# Antibody Fv variants against a bacterial PIN domain-containing protein

Target, a bacterial PIN domain-containing protein: MSRYKVLVDSSVWIQYFKKGKLPILDRLIEENLICVNELILTELIPILKKQQHYVAIDSLNSLELIPLKIDWELIREYQFMNLKNGINKVGIPDLMILQQAIEEKMTLYTLDKHFELMNEIYNFELVGKS

Starting Fv, numbered sequentially along each chain: VH: QVQLVQSGAEVKKPGSSVKVSCKASGGTSDDYFVSWVRQAPGQGLEYLGWIDHYNGETKYNEKFKGRVTITADKSTSTAYMELSSLRSEDTAVYYCARRDFGDDDSLSEYEYWGQGTMVTVSS VL: DVVMTQSPLSLPVTLGQPASISCRSSQSLGKNPFITLVYWFQQRPGQSPRRLIYKTSFRDSGVPDRFSGSGSGTDFTLKISRVEAEDVGVYYCMQSEVDSNTFGQGTKLEIK

A model of the two together, with the target as the first chain:
């Protein structure tokens, strides 16, 4: 049986930790459909540690970790295609997430508008878009 | 620091409406909520609803649905709460509270309260 | 709706002694293990409320370290390690996990 997994990036997690009450995220957590990667953990854990959010850190560390395998030539091609299509100022971390979402066929949950623009070019699924 | 100043006390007849203002001074954040809370004489606190200043979204306590409207005017840094179809049990002090969210790298919050506005509903 | 029940409703305390206020929710809060949106407020006589604790355990700016919050599930606690004269007032818990925020009924702290 195939289970789809949702990669939840730092923008969603930060909003959740600040304001709470993201119904889609709450459902994904309850259904155990969330995954993370080392990039996302590296972006979140130092902030949580500074705030002494140790329970949240432990919970993040318990999520399914998807190994991050970066093809740097492909990352350069993504940025070239982005620039060619008028999509500017996409950071390297976002390109790494893009590669993983495409290659692992994972749905991405993000609040970063760059992914909405890139979704018009690349074949990957966004939470809340069809 | 942020300071919240509310409009003055009001005396209203049953069936009318009241609109209380909450004007902010200071502060530089655009990422904040304004909440409204009331306290009847000798009673505890009761939540009415809130507005997200950034995107205009609102959430209301179901008890007051249809009677409470919360709005904001970004140009004057003022939030408003309007309560319609007033009854004697709506006599209370009405407070605004502003909840500011810190930078993404801190996850800190700050909360500020207005001085309260007494609304008296009597015949 | 979630009901927040405080205990005790009246809390006389000798100066310098600890105080503890309990707040119990009618349903489990924080369905996931990441955050729990429970807050504590102080209202001194004749004043507006003041938030002391947000997200169960984080002190607001300017709140003395003698105040602490803790809890999970249905049971939440505000502790004052050494009560001072300025701590007189009414204390409220509030949950923000469920759609409408709800306050506890309040606990009046007095110096005996």
């Amino acid at each position: 049986m195939s289970r789809y997994k949702v990669l939840v990036d730092s923008s969603v997690w930060i909003q959740y930790f600040k304001k709470g009450k993201l119904p889609i995220l709450d459902r994904l957590i309850e259904e155990n459909l969330i995954c993370v990667n080392e990039l996302i953990l590296t972006e979140l854990i130092p902030i949580l540690k500074k705030q002494q959010h140790y329970v949240a850190i432990d919970s993040l560390n318990s999520l399914e970790l998807i190994p991050l395998k970066i093809d740097w030539e492909l990352i350069r091609e993504y940025q070239f295609m982005n620039l060619k299509n008028g999509i500017n100022k996409v950071g390297i971390p976002d390109l790494m997430i893009l590669q993983q979402a495409i290659e692992e066929k994972m749905t991405l949950y993000t609040l970063d508008k760059h992914f909405e623009l890139m979704n018009e070019i690349y074949n990957f699924e966004l939470v809340g878009k069809s | 620091q942020v300071q919240l100043v509310q409009s003055g006390a009001e005396v209203k007849k049953p069936g009318s409406s009241v609109k209380v203002s909450c004007k902010a001074s200071g502060g530089t954040s655009d990422d904040y909520f304004v909440s409204w809370v009331r306290q009847a004489p000798g009673q505890g606190l009761e939540y009415l609803g809130w507005i997200d200043h950034y995107n205009g979204e609102t959430k209301y306590n179901e008890k007051f649905k249809g009677r409470v409207t919360i709005t904001a005017d970004k140009s004057t840094s003022t939030a408003y709460m309007e309560l319609s179809s007033l009854r004697s049990e709506d006599t209370a002090v009405y407070y605004c509270a502003r909840r500011d969210f810190g930078d993404d790298d801190s996850l800190s919050e700050y909360e500020y309260w207005g001085q309260g506005t007494m609304v008296t509903v009597s015949s | 709706d979630v009901v927040m029940t405080q205990s005790p409703l009246s809390l006389p305390v000798t100066l310098g002694q600890p105080a503890s206020i309990s707040c119990r929710s009618s349903q489990s809060l924080g369905k996931n293990p990441f955050i729990t949106l429970v807050y504590w407020f102080q209202q001194r006589p004749g004043q507006s409320p003041r938030r002391l604790i947000y997200k169960t355990s984080f002190r607001d700016s300017g709140v003395p370290d003698r105040f602490s919050g803790s809890g999970s599930g249905t049971d939440f606690t505000l502790k004052i390690s050494r009560v001072e004269a300025e701590d007189v007032g009414v204390y409220y818990c509030m949950q923000s996990e469920v759609d409408s925020n709800t306050f506890g009924q309040g606990t009046k702290l007095e110096i005996k």

All structures and binding effects here are computed rather than measured, and may be mistaken.

## Step 1: VH G102->L + VL N32->D + VL P33->G

Predicted affinity for these replacements: essentially unaltered. VH L102 and VL G33 keep their backbone hydrogen bonds to target K18 and S59, though glycine gives up proline's packing against S59. VL D32 still bonds to target Y16 but puts a negative charge near target D26. Target K18 loses its contacts with VH D31 and VH L107. The start remains the running best.

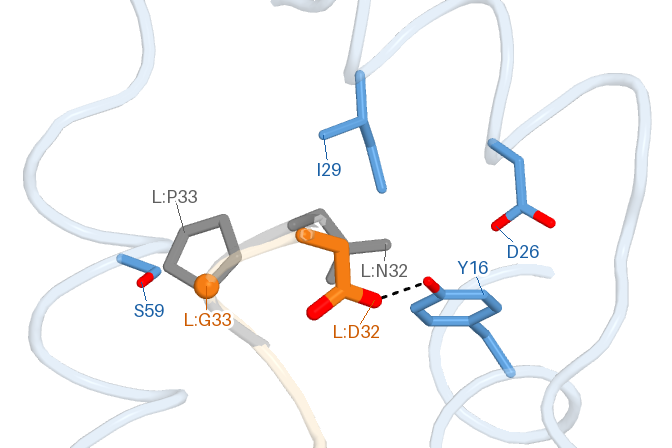
VL N32->D + VL P33->G, with old side chains in gray, new in orange, and target Y16, D26, I29 and S59 in blue. Dashes in these pictures mark polar contacts in a single prediction; the text counts only contacts that most of the models share.

## Step 2: VH D31->Y + VH D104->I

This pair, in CDR-H1 and CDR-H3, greatly weakens predicted binding. Beforehand, VH D31 forms salt bridges with target K18 and K19, while VH D104 pairs with K18 and rests against target I14. The variant cannot be placed reliably. The lysines probably need acidic partners, although the two losses cannot be weighed separately. Both aspartates stay.

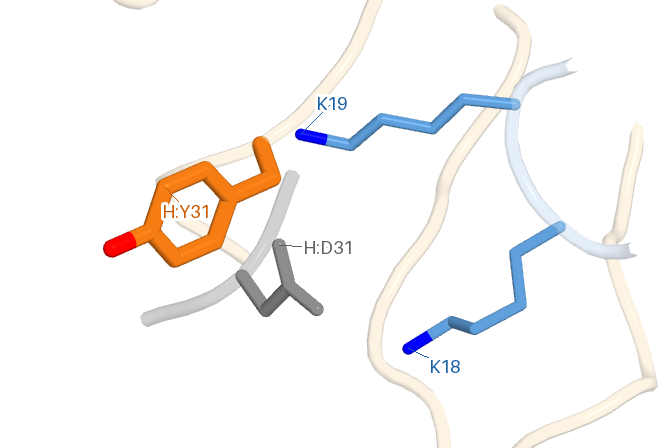
VH D31->Y beside target K18 and K19.

## Step 3: VH Y110->E + VL N32->S

Edited this way, the binder is expected to bind much more strongly. In CDR-L1, VL S32 keeps the hydrogen bond to target Y16 but sheds asparagine's packing against Y16 and I29. VL P33 now reaches target I29, VL F34 meets Y16, and VL L37 meets K21, so the smaller residue may let the loop settle. VH 110 has no stable target contact before or after, yet could contribute indirectly. Both replacements enter the running best.

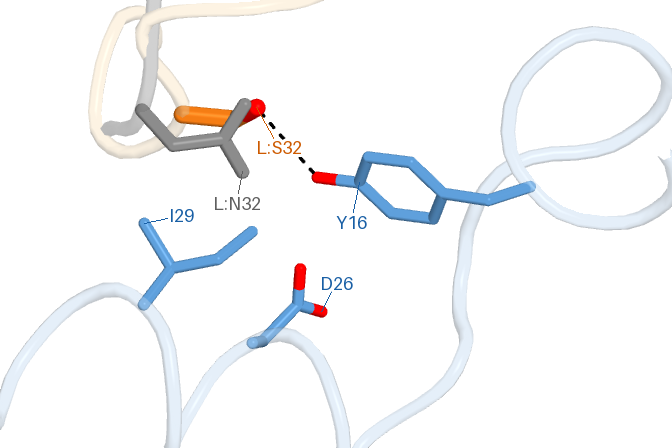
VL N32->S beside target Y16, D26 and I29.

## Step 4: VH G102->W

VH G102->W versus the running best in predicted binding: advantage to the running best. The backbone hydrogen bond to target K18 survives, and the indole adds no contact. Packing is lost between VH D104 and target I14, and between VL P33 and target S59, suggesting that the bulky ring shifts the fit.

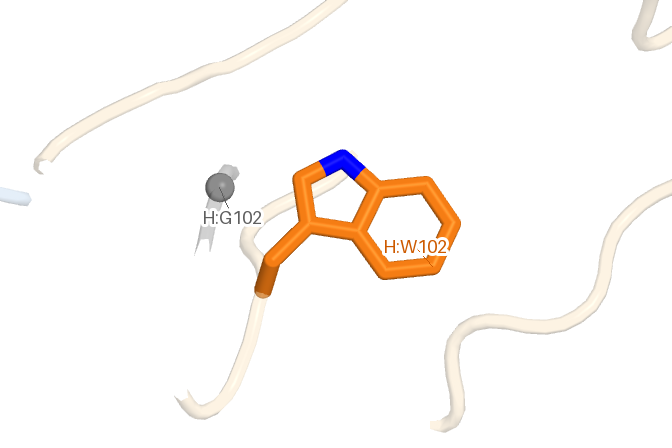
VH G102->W, with no target residue near enough to draw.

## Step 5: VH F101->L + VL S32->F

With these replacements, the modelled binder grips the target far worse, and neither is kept. They remove the ring lying against target K18 and K19 and the hydroxyl bonding to target Y16. No dependable pose emerges, so poorer lysine packing and crowding in CDR-L1 are only possible explanations.

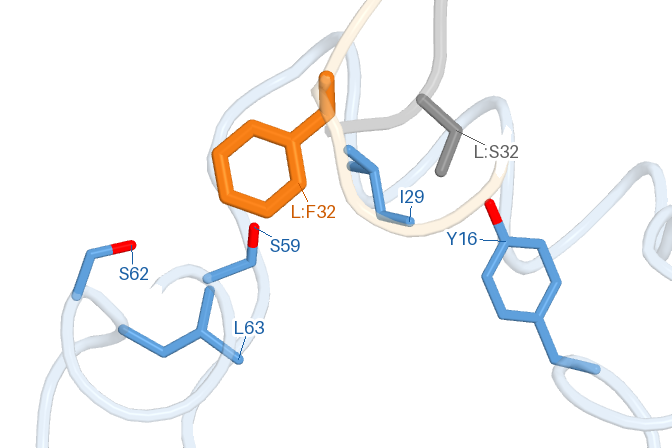
VL S32->F among target Y16, I29, S59, S62 and L63.

## Step 6: VH L107->D + VL F58->H

Predicted affinity for this pair: severely compromised. VH L107 sits against target F17, I47 and Q51; aspartate trades that for a salt bridge with target K50. VL H58 preserves the contact with target H53 and adds a hydrogen bond. The polar gains apparently cannot repay the lost hydrophobic packing, and the running best stands.

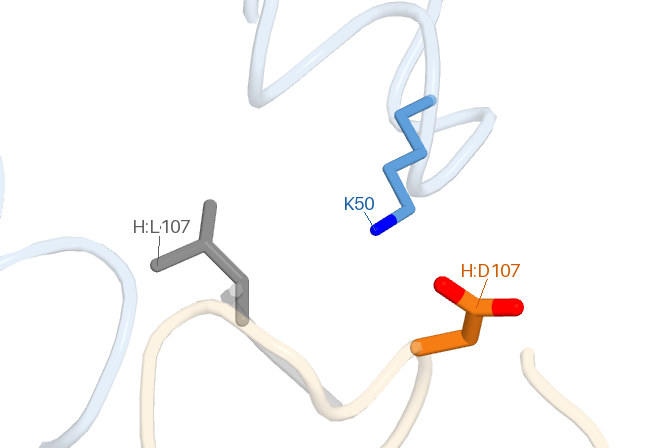
VH L107->D near target K50, with the old binder laid onto the new pose.

## Step 7: VH S106->L

This CDR-H3 replacement weakens predicted binding and is dropped. Serine only grazes the target, whereas leucine nestles against target I14, F17, I47 and L48 and makes a backbone hydrogen bond to Q51. However, VH D104 loses both target I14 and its K18 salt bridge, and VH L107 loses target I47. The leucine seems to displace neighbours whose contacts are worth more.

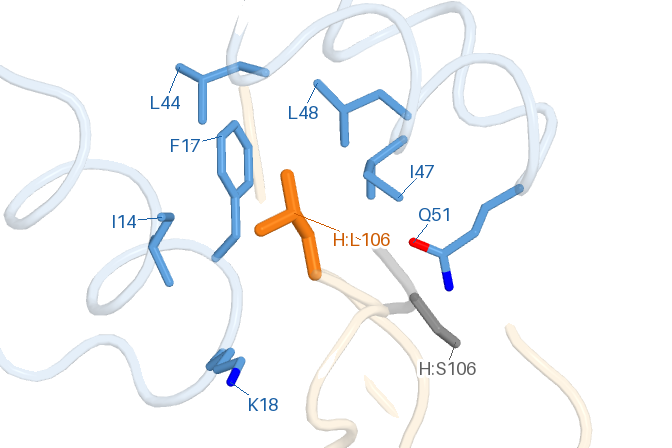
VH S106->L among target I14, F17, K18, I47, L48 and Q51, with the old binder laid onto the new pose.

## Step 8: VL P33->W

If the binder carries VL P33->W, it is expected to bind less strongly. Tryptophan still touches target I29 and S59, but the backbone hydrogen bond to S59 disappears. VL I35 also leaves target Y16, and VL L37 leaves target K21. Since glycine is tolerated in the step 1 combination, excess bulk is a likelier cause than lost rigidity. Proline stays.

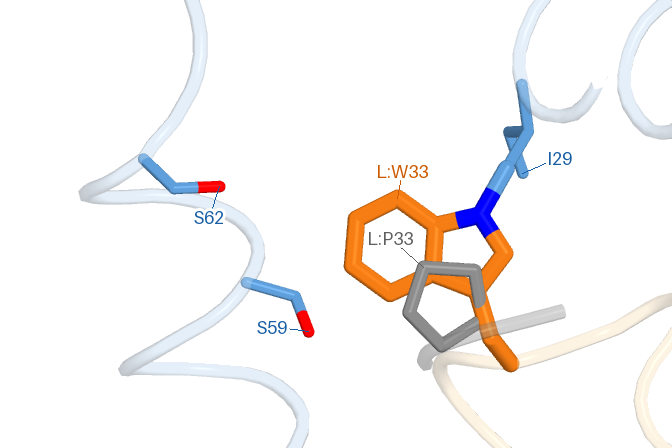
VL P33->W beside target I29, S59 and S62.

## Step 9: VH F101->E + VL F34->I + VL I35->V

This variant versus the running best in computed binding: a large advantage to the running best. There, VL F34 fills a mostly hydrophobic patch of target W13, Y16, F17, I29, S59, L60 and L63, while VL I35 covers Y16 and F17. Smaller side chains may underfill this surface, and the VH F101 ring is lost too. The variant's pose is too uncertain to confirm either explanation.

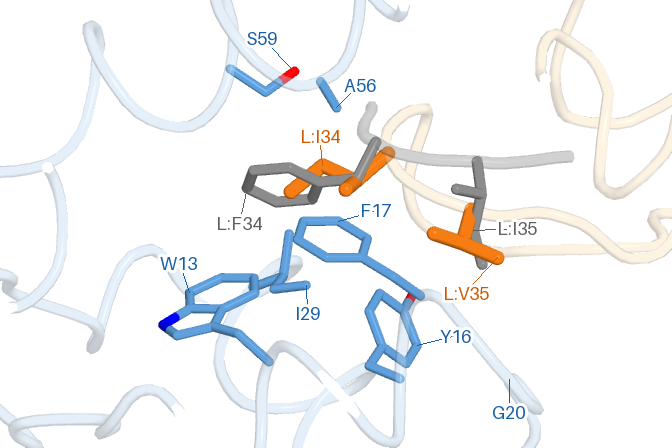
VL F34->I + VL I35->V among target W13, Y16, F17, I29 and S59.

## Step 10: VH G102->D + VL F34->L

With this pair, the binder's predicted grip is much poorer, and the running best holds. VL L34 retains target W13, F17 and S59 and gains A56 and a backbone bond to H53, but loses Y16, I29, L60 and L63. VH D102 keeps its backbone bond to target K18, while VH D104 loses its salt bridge there. Both an underfilled patch and repulsion within the acidic CDR-H3 could contribute.

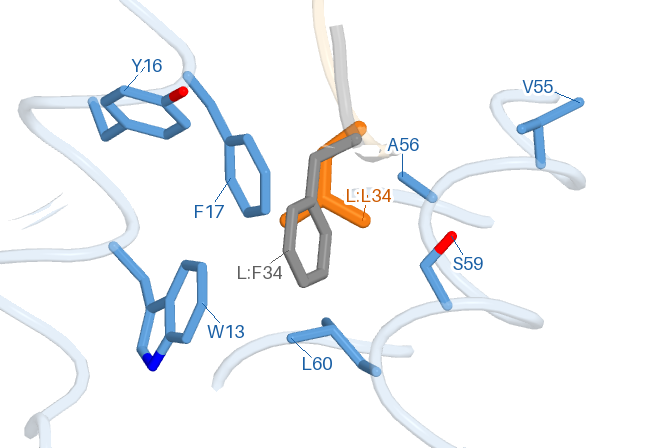
VL F34->L among target W13, Y16, F17, A56, S59 and L60.

## Step 11: VH F101->T + VH E109->Q

Modelled affinity for these replacements: compromised. VH T101 touches target K18 but no longer K19, which also loses VH F33. VH Q109 packs against target K18 and bonds to its backbone, where glutamate hardly made contact. That gain seems too small to offset uncovering K19, and neither replacement is retained.

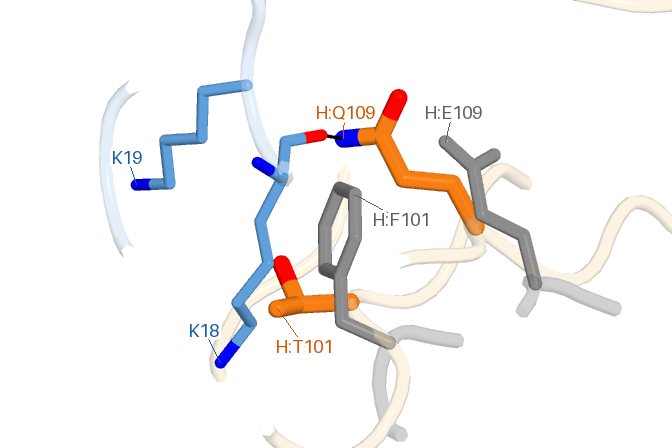
VH F101->T + VH E109->Q beside target K18 and K19.

## Step 12: VH F33->I + VH S108->D + VL T56->V

This set, spanning CDR-H1, CDR-H3 and CDR-L2, strengthens predicted binding and becomes the running best. VH I33 maintains packing against target K19, VH 108 still only brushes target Q51, and VL 56 remains without a lasting contact. VL F34 gains a backbone hydrogen bond to target H53, but no single replacement can take the credit.

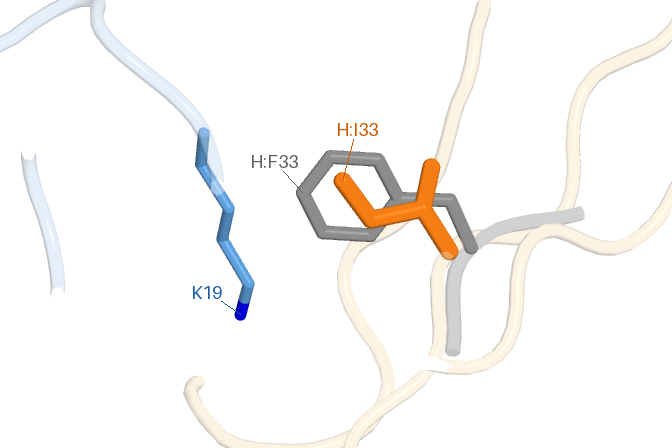
VH F33->I beside target K19.

## Step 13: VL S32->E + VL K55->Y + VL F58->K

So edited, the binder is predicted to bind less strongly. VL E32 touches target I29 but forfeits the Y16 hydrogen bond. VL Y55 keeps the bonds to the backbone of target F17 and K18. VL K58 exchanges ring packing against target Q51 and H53 for hydrogen bonds to Q51. The lost Y16 bond or the lost ring may be responsible; the running best is unchanged.

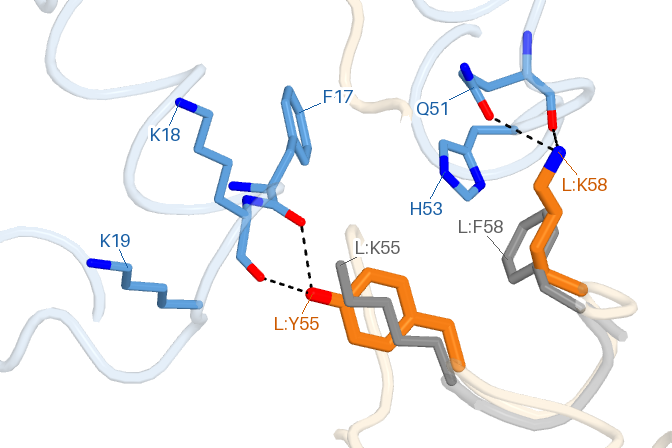
VL K55->Y + VL F58->K beside target F17, K18, K19, Q51 and H53.

## Step 14: VH I33->W + VH F101->Q

This pair versus the running best in modelled binding: advantage to the running best. VH W33 still meets target K19, but VH Q101 reaches only K18, echoing threonine in step 11. Hydrogen bonds from VL F34 to target H53 and from VL S96 to target K21 also go. A ring spanning both lysines appears useful, though tryptophan may carry its own cost.

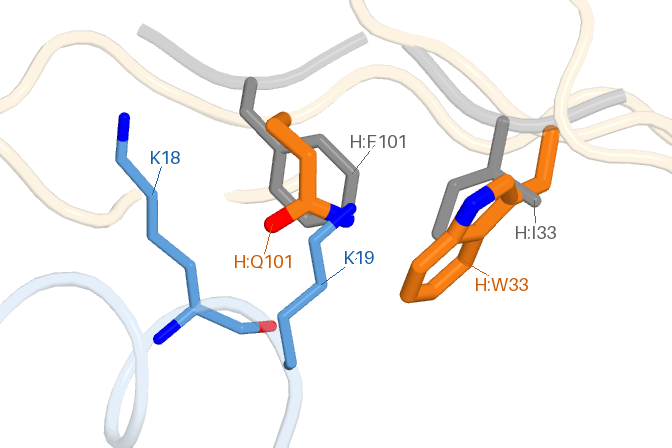
VH I33->W + VH F101->Q beside target K18 and K19.

## Step 15: VL S57->P

With VL S57->P, the binder is predicted to grip the target better, and the replacement is kept. Neither residue contacts the target consistently, so contacts do not explain the gain. Proline might stiffen CDR-L2 between VL K55 and VL F58, which both engage the target.

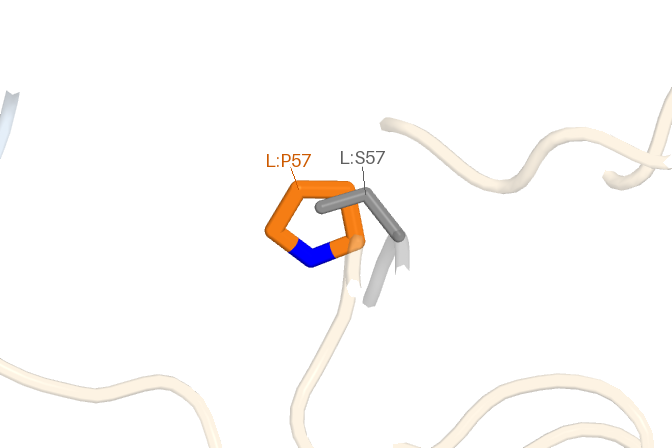
VL S57->P, with no target residue near enough to draw.

## VH F33->I + VH S108->D + VH Y110->E + VL N32->S + VL T56->V + VL S57->P

The best design overall combines steps 3, 12 and 15. Its interface is confidently modelled, and its predicted binding is far better than the start's.

Its sequence: VH: QVQLVQSGAEVKKPGSSVKVSCKASGGTSDDYIVSWVRQAPGQGLEYLGWIDHYNGETKYNEKFKGRVTITADKSTSTAYMELSSLRSEDTAVYYCARRDFGDDDSLDEEEYWGQGTMVTVSS VL: DVVMTQSPLSLPVTLGQPASISCRSSQSLGKSPFITLVYWFQQRPGQSPRRLIYKVPFRDSGVPDRFSGSGSGTDFTLKISRVEAEDVGVYYCMQSEVDSNTFGQGTKLEIK

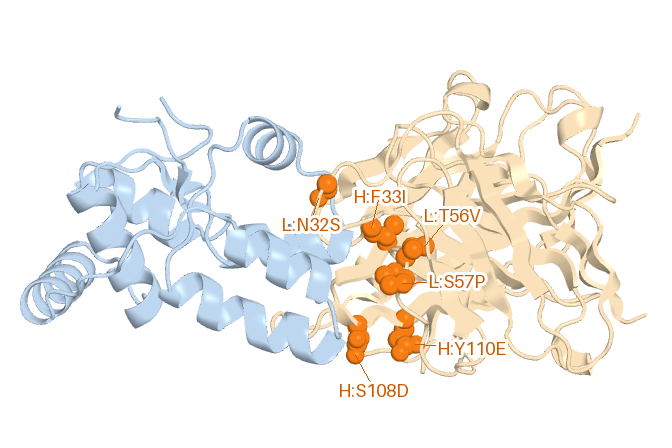
The whole final complex, with the target in pale blue, the binder in pale orange, and side chains that differ from the start as orange spheres.

## What this target wants from a binder

The predictions favor hydrophobic cover around target W13, Y16, F17 and I47: an aromatic VL F34, supported by aliphatic VL I35 and VH L107. Nearby, they prefer a small hydrogen-bonding residue at VL 32, a compact one at VL 33, and VL F58 against target Q51 and H53.

At target K18 and K19, they favor acids for the charged tips (VH D31, D52 and D104), nonpolar packing along the side chains (VH F101 and I33), and a donor to the K18 backbone (VL K55). Most of these preferences rest on combined replacements or modelled contacts alone.

Single replacements argue against tryptophan at VH 102 or VL 33 and leucine at VH 106, and for proline at VL 57. More broadly, the predictions disfavor trading hydrophobic packing for polar bonds, or adding bulk that dislodges a neighbour's contacts.